# Designing a minibinder against L-idonate 5-dehydrogenase

The target is L-idonate 5-dehydrogenase from Micrococcaceae.

Target sequence: MERRSLNRPVLEKYLREHALASQMCLRYLGAVCHQWRNTDLGPELAKMYEQVRDDHNDLRAIMGRLGFEEISGCRVRIGNKCLSDRFSTIKMGIPPTMAGTQMQLDAVCGLLSSKLAMWNTLLSLVTSEERLNPVELISLAERGQWQIDRVHSLSSQMRPEQFTYTRR

Starting binder sequence: NSSIYNSPLAQQVKRMFFKKFASKLEKAKTEEDFKELEKKLNKMAAKMKMTDEETKDAREKLAEKRS

This is the structural model for those sequences.
């Protein structure tokens, strides 16, 4: 008695695009973690990186349960090109390792906000797709909001180090 | 854990489910319709660890229209 059917091709494309965005988020956050590893913020940045990495793996697991993920790691093909190759050669304006910390943090904040929107999109579908687990998605969305709040707070603490200096 | 099942977002998901359930129940006509609705209610209640109190109104309305 289903009144609406899930548009699987649209959902698959949507999730594949978010998987790419998630990988870019990890590249930017990884660069920040490396640059600030020997500061008081280093442990917190590493913990954030691990959480975001775990979220990426959870997304891939969800895509696998939906029948969208290929087993061969990050190698997803679009036309004649592997997604891994496309991701490696596509610049998001500023290369992650070449960008200053604030530009990388700004990019992370935007990508985390996009990820939260993705979790909420999937939550809206739990009544239409039984392979989606509502409690899992609630946890991911709440963790995602926490990550956005933490990056905002970290960015606020890190700006003076990047843009000002102490005269003594 | 119990806080995740009762968080504001969890409550929002439960409200979304019951809104759709009520809409489908209003249109339900056959015993197959009622069986499918009951199955969906039981599955979602299990997934969200809903209490008997949380499902009481939906179950009563289902039984009332089914009869």
């Amino acid at each position: 008695m289903e009144r609406r059917s899930l548009n699987r091709p649209v959902l698959e494309k949507y999730l594949r695009e978010h998987a790419l965005a998630s990988q870019m988020c990890l590249r930017y956050l990884g660069a920040v973690c490396h640059q600030w590893r020997n500061t008081d913020l280093g442990p917190e940045l590493a913990k954030m990186y691990e959480q975001v990495r775990d979220d990426h793996n959870d997304l891939r697991a969800i895509m696998g349960r939906l029948g969208f993920e290929e087993i061969s790691g990050c190698r997803v093909r679009i036309g004649n090109k592997c997604l891994s190759d496309r991701f490696s050669t596509i610049k998001m304006g500023i290369p992650p390792t070449m960008a200053g910390t604030q530009m990388q943090l700004d990019a992370v904040c935007g990508l985390l906000s996009s990820k939260l929107a993705m979790w909420n999109t999937l939550l809206s579908l739990v009544t239409s797709e039984e392979r989606l687990n509502p409690v899992e998605l609630i946890s991911l969305a709440e963790r995602g909001q926490w990550q956005i709040d933490r990056v905002h707070s970290l960015s606020s603490q890190m700006r003076p180090e990047q843009f000002t200096y102490t005269r003594r | 854990n119990s806080s995740i099942y009762n968080s504001p977002l969890a409550q929002q998901v439960k409200r979304m489910f019951f809104k759709k359930f009520a809409s489908k129940l209003e249109k339900a006509k056959t015993e197959e319709d009622f069986k499918e609705l009951e199955k969906k209610l039981n599955k979602m209640a299990a997934k969200m660890k809903m209490t008997d109190e949380e499902t009481k109104d939906a179950r009563e309305k289902l039984a009332e229209k089914r009869s």

All structures and binding effects described here come from computation, not from experiment.

## The hydrophobic patch and the acidic loop

Trial 1 makes the changes L9→I + K43→H, and the variant underperforms the starting design in silico by a wide margin. Originally, binder L9 in helix 2 rests against target L123 and I138, while binder K43 in helix 3 forms a salt bridge with E130 in a target loop. The variant cannot be placed reliably on the target. Isoleucine branches closer to the backbone than leucine and histidine is mostly uncharged, so a poorer fit, a lost charge or both could be responsible.

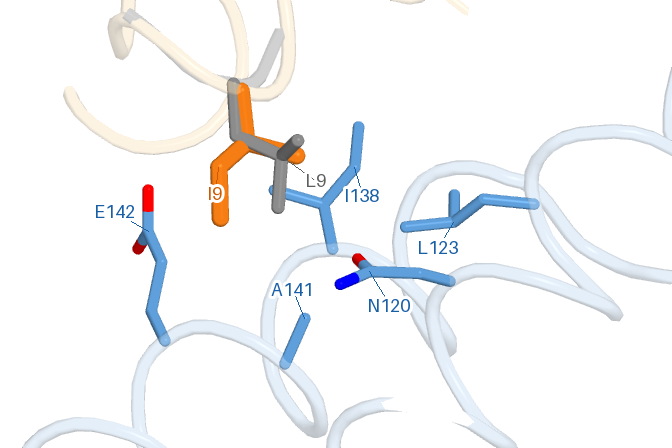
Binder L9→I near target L123 and I138, with the old side chain gray, the new one orange and target residues blue. In every panel, a dashed line is a polar contact in that particular model; the discussion ignores those that don't recur across predictions.

Trial 2, K47→V + M48→E, gives a much poorer predicted binder. Both positions lie in helix 3, where K47 hydrogen-bonds to the backbone of target E130 and touches P134, and M48 covers target P134 and I138. No dependable binding geometry emerges after the changes. Valine's side chain cannot donate a hydrogen bond, and glutamate brings charge to a nonpolar surface, so either could be costly.

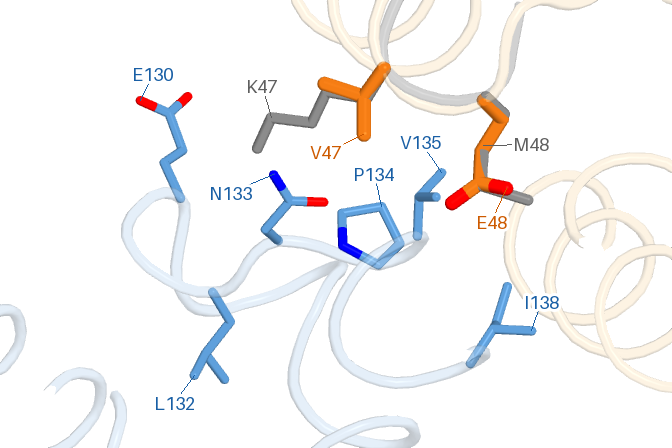
K47→V + M48→E, overlaid on the earlier design's pose near target E130, P134 and I138.

With K24→G + K43→R, trial 3 outperforms the starting design in silico and becomes the running best. Binder position 24, in helix 2, makes no lasting target contact as either residue. R43 keeps the salt bridge to target E130, and its broad guanidinium group may engage the carboxylate better than lysine does. Target M1 also trades binder D33 for K27 as its partner. The two changes arrive together, so neither can take sole credit, and both are carried forward.

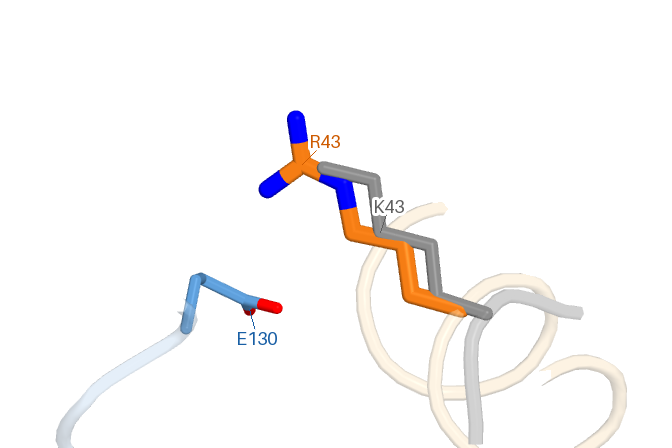
Binder K43→R beside target E130.

## The target's N-terminus and the helix around I138

Trial 4 introduces K27→I + A63→K and performs about as well in silico as the running best, which is retained. Binder K27 in helix 2 lies against target M1, whereas I27 only grazes it. Position 63, in helix 4, stays clear of the target before and after. The contact with M1 therefore appears to be worth little.

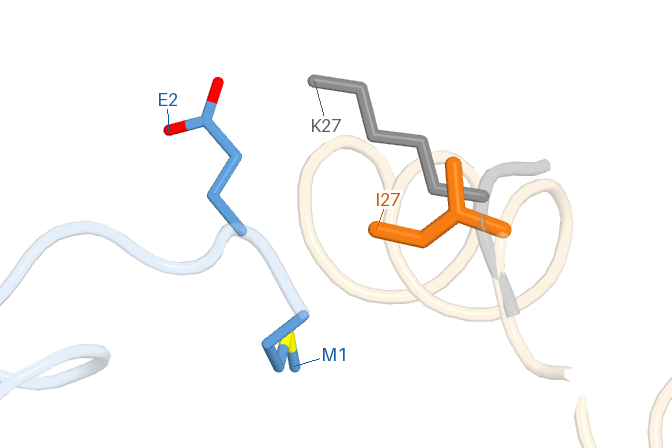
Binder K27→I near target M1 and E2.

In trial 5, I4→V + V13→A falls far below the running best in silico. Binder I4 in helix 1 spans target V135, I138 and S139, and V13 in helix 2 also meets I138. With both side chains shortened, the placement of the binder becomes uncertain. The changes are chemically mild, which suggests that this patch needs enough bulk as well as nonpolar character.

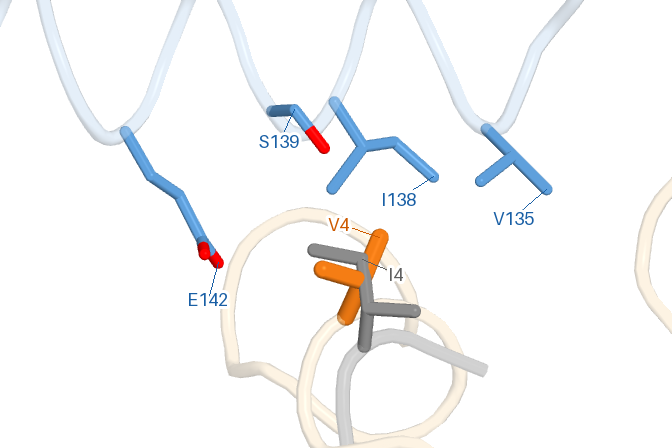
Binder I4→V near target V135, I138 and S139.

Trial 6 pairs K27→N with R43→Y, and predicted binding is much weaker. N27 scarcely reaches target M1. Y43 hydrogen-bonds to the backbone of target E130 but cannot replace arginine's salt bridge. The hydrogen bonds from binder K20 to target T127 and from binder K47 to the E130 backbone disappear too. Since loosening the M1 contact seemed harmless in trial 4, the lost charge at position 43 is the likelier cause.

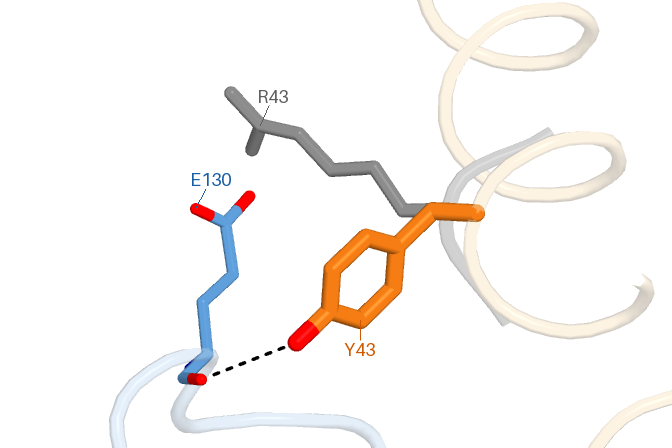
Binder R43→Y beside target E130.

The changes in trial 7, L9→F + M16→N, both in helix 2, produce a far poorer predicted binder. F9 keeps target I138 and reaches L116, A141, E142 and Q145, but gives up L123, which binder V13 now touches. N16 loses methionine's contact with target S124. Elsewhere, binder K20 gains a hydrogen bond to the S124 backbone, and binder M44 leaves target V126. The ring may shift the binder out of register, or the loss of methionine may dominate. Either way, a wider reach does not ensure a better prediction.

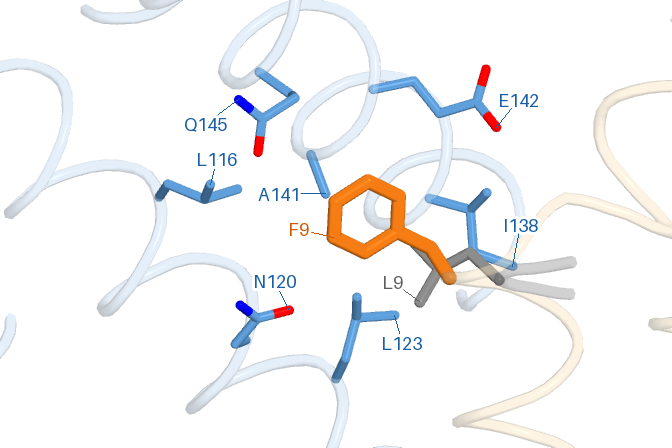
Binder L9→F among target L116, L123, I138, A141, E142 and Q145.

## The surface around S124 and T127

Trial 8 tests Y5→E + K20→M, which underperforms the running best in silico. Binder Y5 in helix 1 leans on target V135, but E5 hardly touches it, and binder I4 loses V135 as well. In helix 2, M20 still lies against target T127, without lysine's hydrogen bonds to T127 and S128. The decline could reflect an uncovered valine, the missing hydrogen-bond donor or both.

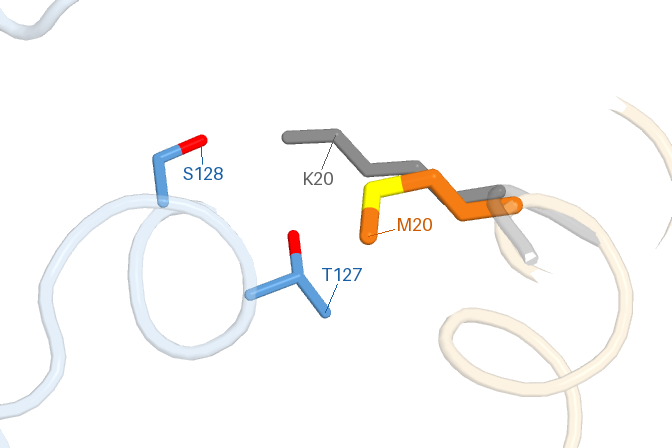
Binder K20→M near target T127 and S128.

For trial 9, F17→K + R43→K, the outcome is a large drop in predicted binding. Binder F17 in helix 2 sits against target T127, and R43 pairs with target E130, but the variant has no well-defined position on the target. Lysine at 43 supported a bound structure in the starting design, so suspicion falls mainly on F17→K, which replaces a nonpolar ring with a flexible, charged chain.

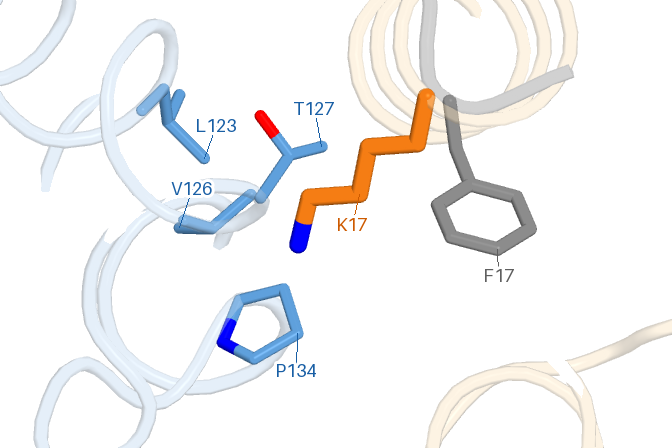
F17→K, overlaid on the earlier design's pose near target L123, V126 and T127.

Y5→N + M16→E, in trial 10, makes a poorer predicted binder than the running best. N5 no longer holds target V135, and E16 no longer holds target S124. The losses spread: binder I4 leaves target I138 and S139, and binder K20 loses its hydrogen bond to target T127. As in trial 8, replacing Y5 with a smaller polar residue coincides with a looser I4, hinting that the tyrosine helps seat helix 1.

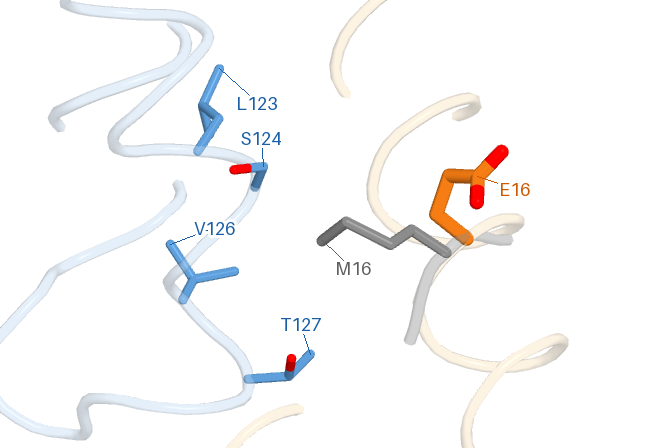
Binder M16→E near target L123, S124 and T127.

## Charged and aromatic side chains across the interface

Trial 11 combines K27→R + R43→H and underperforms in silico. R27 only brushes target M1. H43 stays against target E130 but forms no salt bridge, which suggests that this acidic residue needs a positive partner and that proximity is not enough. Histidine does permit a bound structure here, so L9→I may have contributed to the larger decline in trial 1.

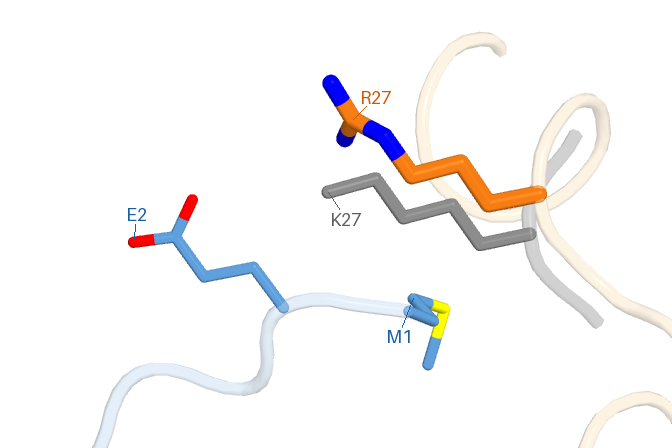
Binder K27→R near target M1 and E2.

Trial 12 brings F17→N + R43→N, and the design is a much poorer predicted binder. It replaces both the ring that meets target T127 and the charge that pairs with target E130, and no trustworthy complex results. Asparagine is short and neutral, so it probably fills neither role, though the two effects cannot be separated.

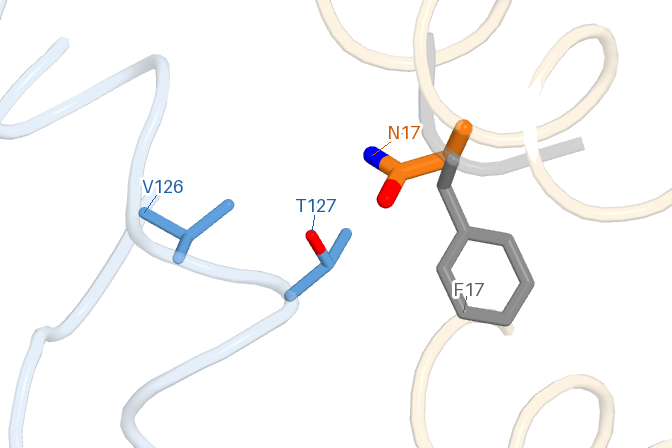
Binder F17→N near target V126 and T127.

With L9→W + M48→F, trial 13 lands far behind the running best in silico. Binder L9 and M48 both touch target I138, with L9 also on L123 and M48 on P134. Once they are aromatic, the binder finds no convincing placement. Both replacements are hydrophobic, so shape is the likelier problem: large, rigid rings may crowd spaces that leucine and methionine fit.

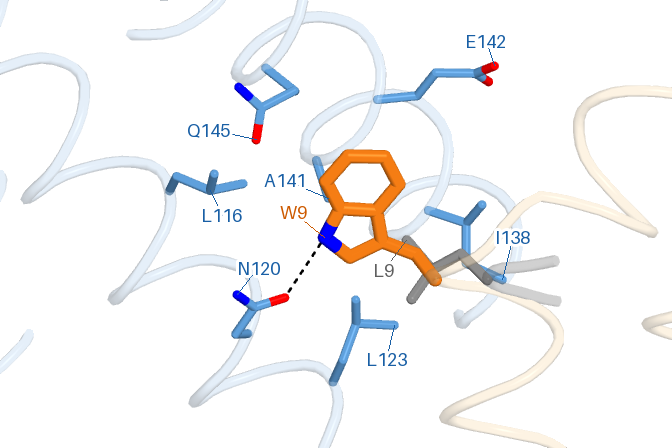
Binder L9→W near target L116, L123, I138 and E142.

## From I138 to the polar edge

In trial 14, A10→I + K20→A underperforms heavily in silico. In helix 2, I10 makes firm contact with target I138, which alanine only skimmed, but binder M48 loses that same residue. A20 is too short to keep any of lysine's interactions with target T127 and S128. The design appears to swap one nonpolar contact for another while giving up its polar anchor.

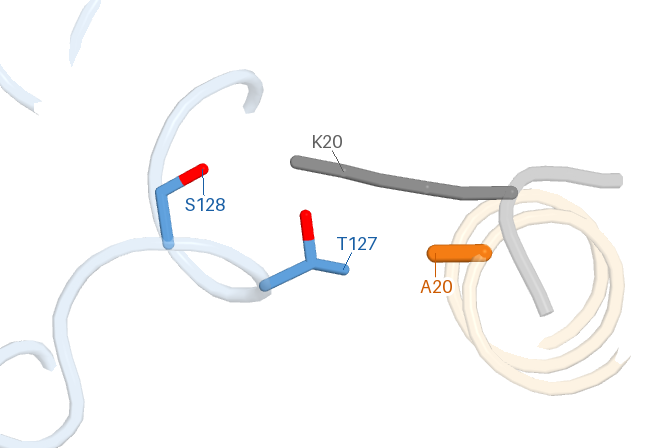
Binder K20→A near target T127 and S128.

Trial 15, K27→T + M44→K, yields a far poorer predicted binder. T27 touches target M1 and hydrogen-bonds to its backbone. In helix 3, M44 lay against target V126 and T127, whereas K44 hydrogen-bonds to the V126 backbone and forms a salt bridge with E130. Binder M16 gains target T127 as F17 loses it, K20 shifts its hydrogen bond to the T127 backbone, and I4 loses target V135. The new polar bonds apparently fail to repay the disturbed nonpolar packing.

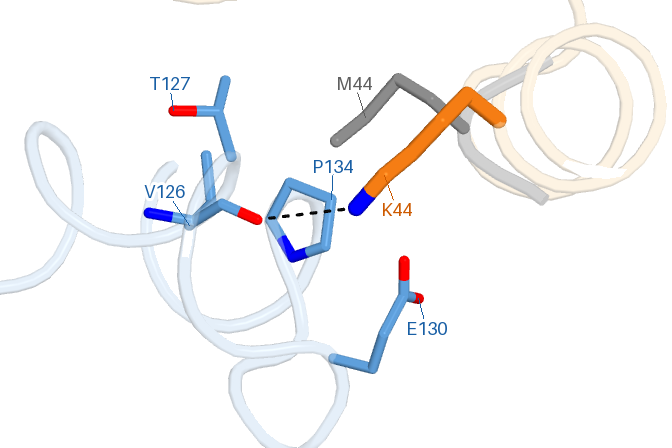
Binder M44→K near target V126, T127 and E130.

The pair K20→R + A63→K in trial 16 is a better predicted binder and becomes the running best, with both changes carried forward. R20 keeps lysine's packing and hydrogen bond at target T127, and exchanges the bond to S128 for one to the backbone of S124. Arginine's several donors plausibly suit this run of hydroxyl and carbonyl oxygens. K63 remains off the interface and was part of a neutral pair in trial 4, so R20 is the likelier source of the gain, although it is not tested alone.

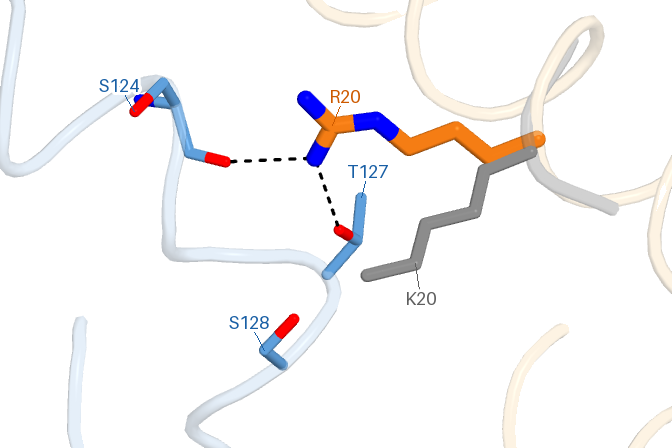
Binder K20→R near target S124, T127 and S128.

Trial 17 applies R20→K + R43→K and underperforms the new running best in silico. K20 still touches target T127 but lacks the hydrogen bonds to T127 and S124. K43 keeps its salt bridge with target E130, while binder K47 loses the one it makes in the running best. Charge is unchanged, so arginine's reach and hydrogen-bonding geometry probably matter at one or both positions.

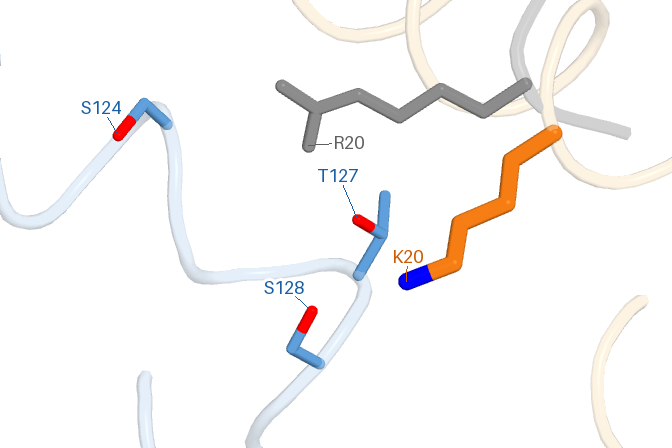
Binder R20→K near target S124, T127 and S128.

Trial 18 substitutes I4→N + F17→K, and predicted binding falls steeply. The changes remove nonpolar cover from target V135, I138 and S139 at one end of the site and from T127 at the other, leaving the binder without a credible docked position. This agrees with the earlier trials at binder positions 4 and 17, though each of those also involved another change.

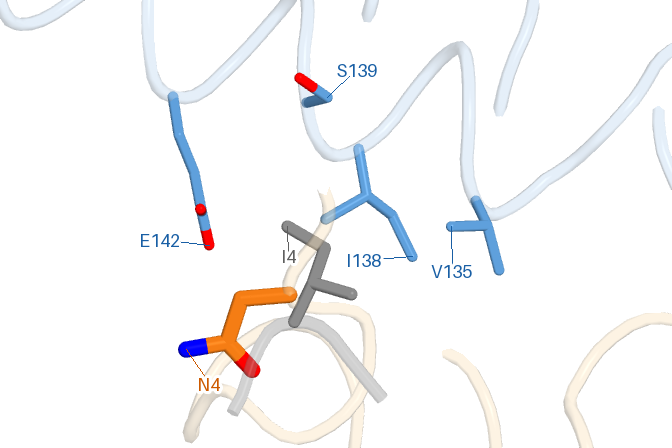
I4→N, overlaid on the earlier design's pose near target V135, I138 and S139.

## What the predictions favor

The best design overall is that of trial 16, carrying K20→R + K24→G + K43→R + A63→K. It is a far better predicted binder than the starting design, and its interface is modelled with confidence.

Final binder sequence: NSSIYNSPLAQQVKRMFFKRFASGLEKAKTEEDFKELEKKLNRMAAKMKMTDEETKDAREKLKEKRS

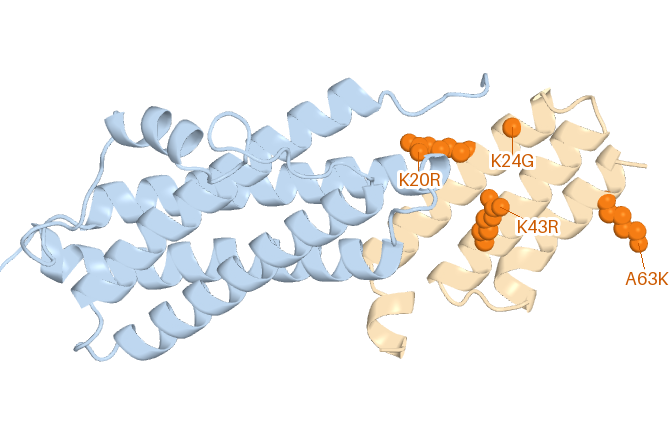
The final complex, with the target pale blue, the binder pale orange and side chains that differ from the start shown as orange spheres.

The predictions favor a closely fitted nonpolar center. Binder I4, L9, V13 and M48 surround target I138, with Y5 on target V135, M16 on S124, F17 on T127 and M44 on V126. Medium-sized aliphatic side chains and methionine suit most of these positions, with rings at 5 and 17. Because changes were made in pairs, the evidence is stronger for the patch as a whole than for any single residue.

At the edge, the predictions favor long, positively charged hydrogen-bond donors: binder R20 for target S124 and T127, and binder R43 and K47 for target E130. Binder S7 hydrogen-bonds to target E142 but is never varied. Positions 24 and 63 lie off the interface, and the contact with target M1 seems dispensable.

The changes to avoid, on these predictions, are shrinking the nonpolar residues or making them polar, placing large rings at 9 or 48, and removing the positive charge at 20 or 43. A new contact is unlikely to help if it displaces the packing already in place.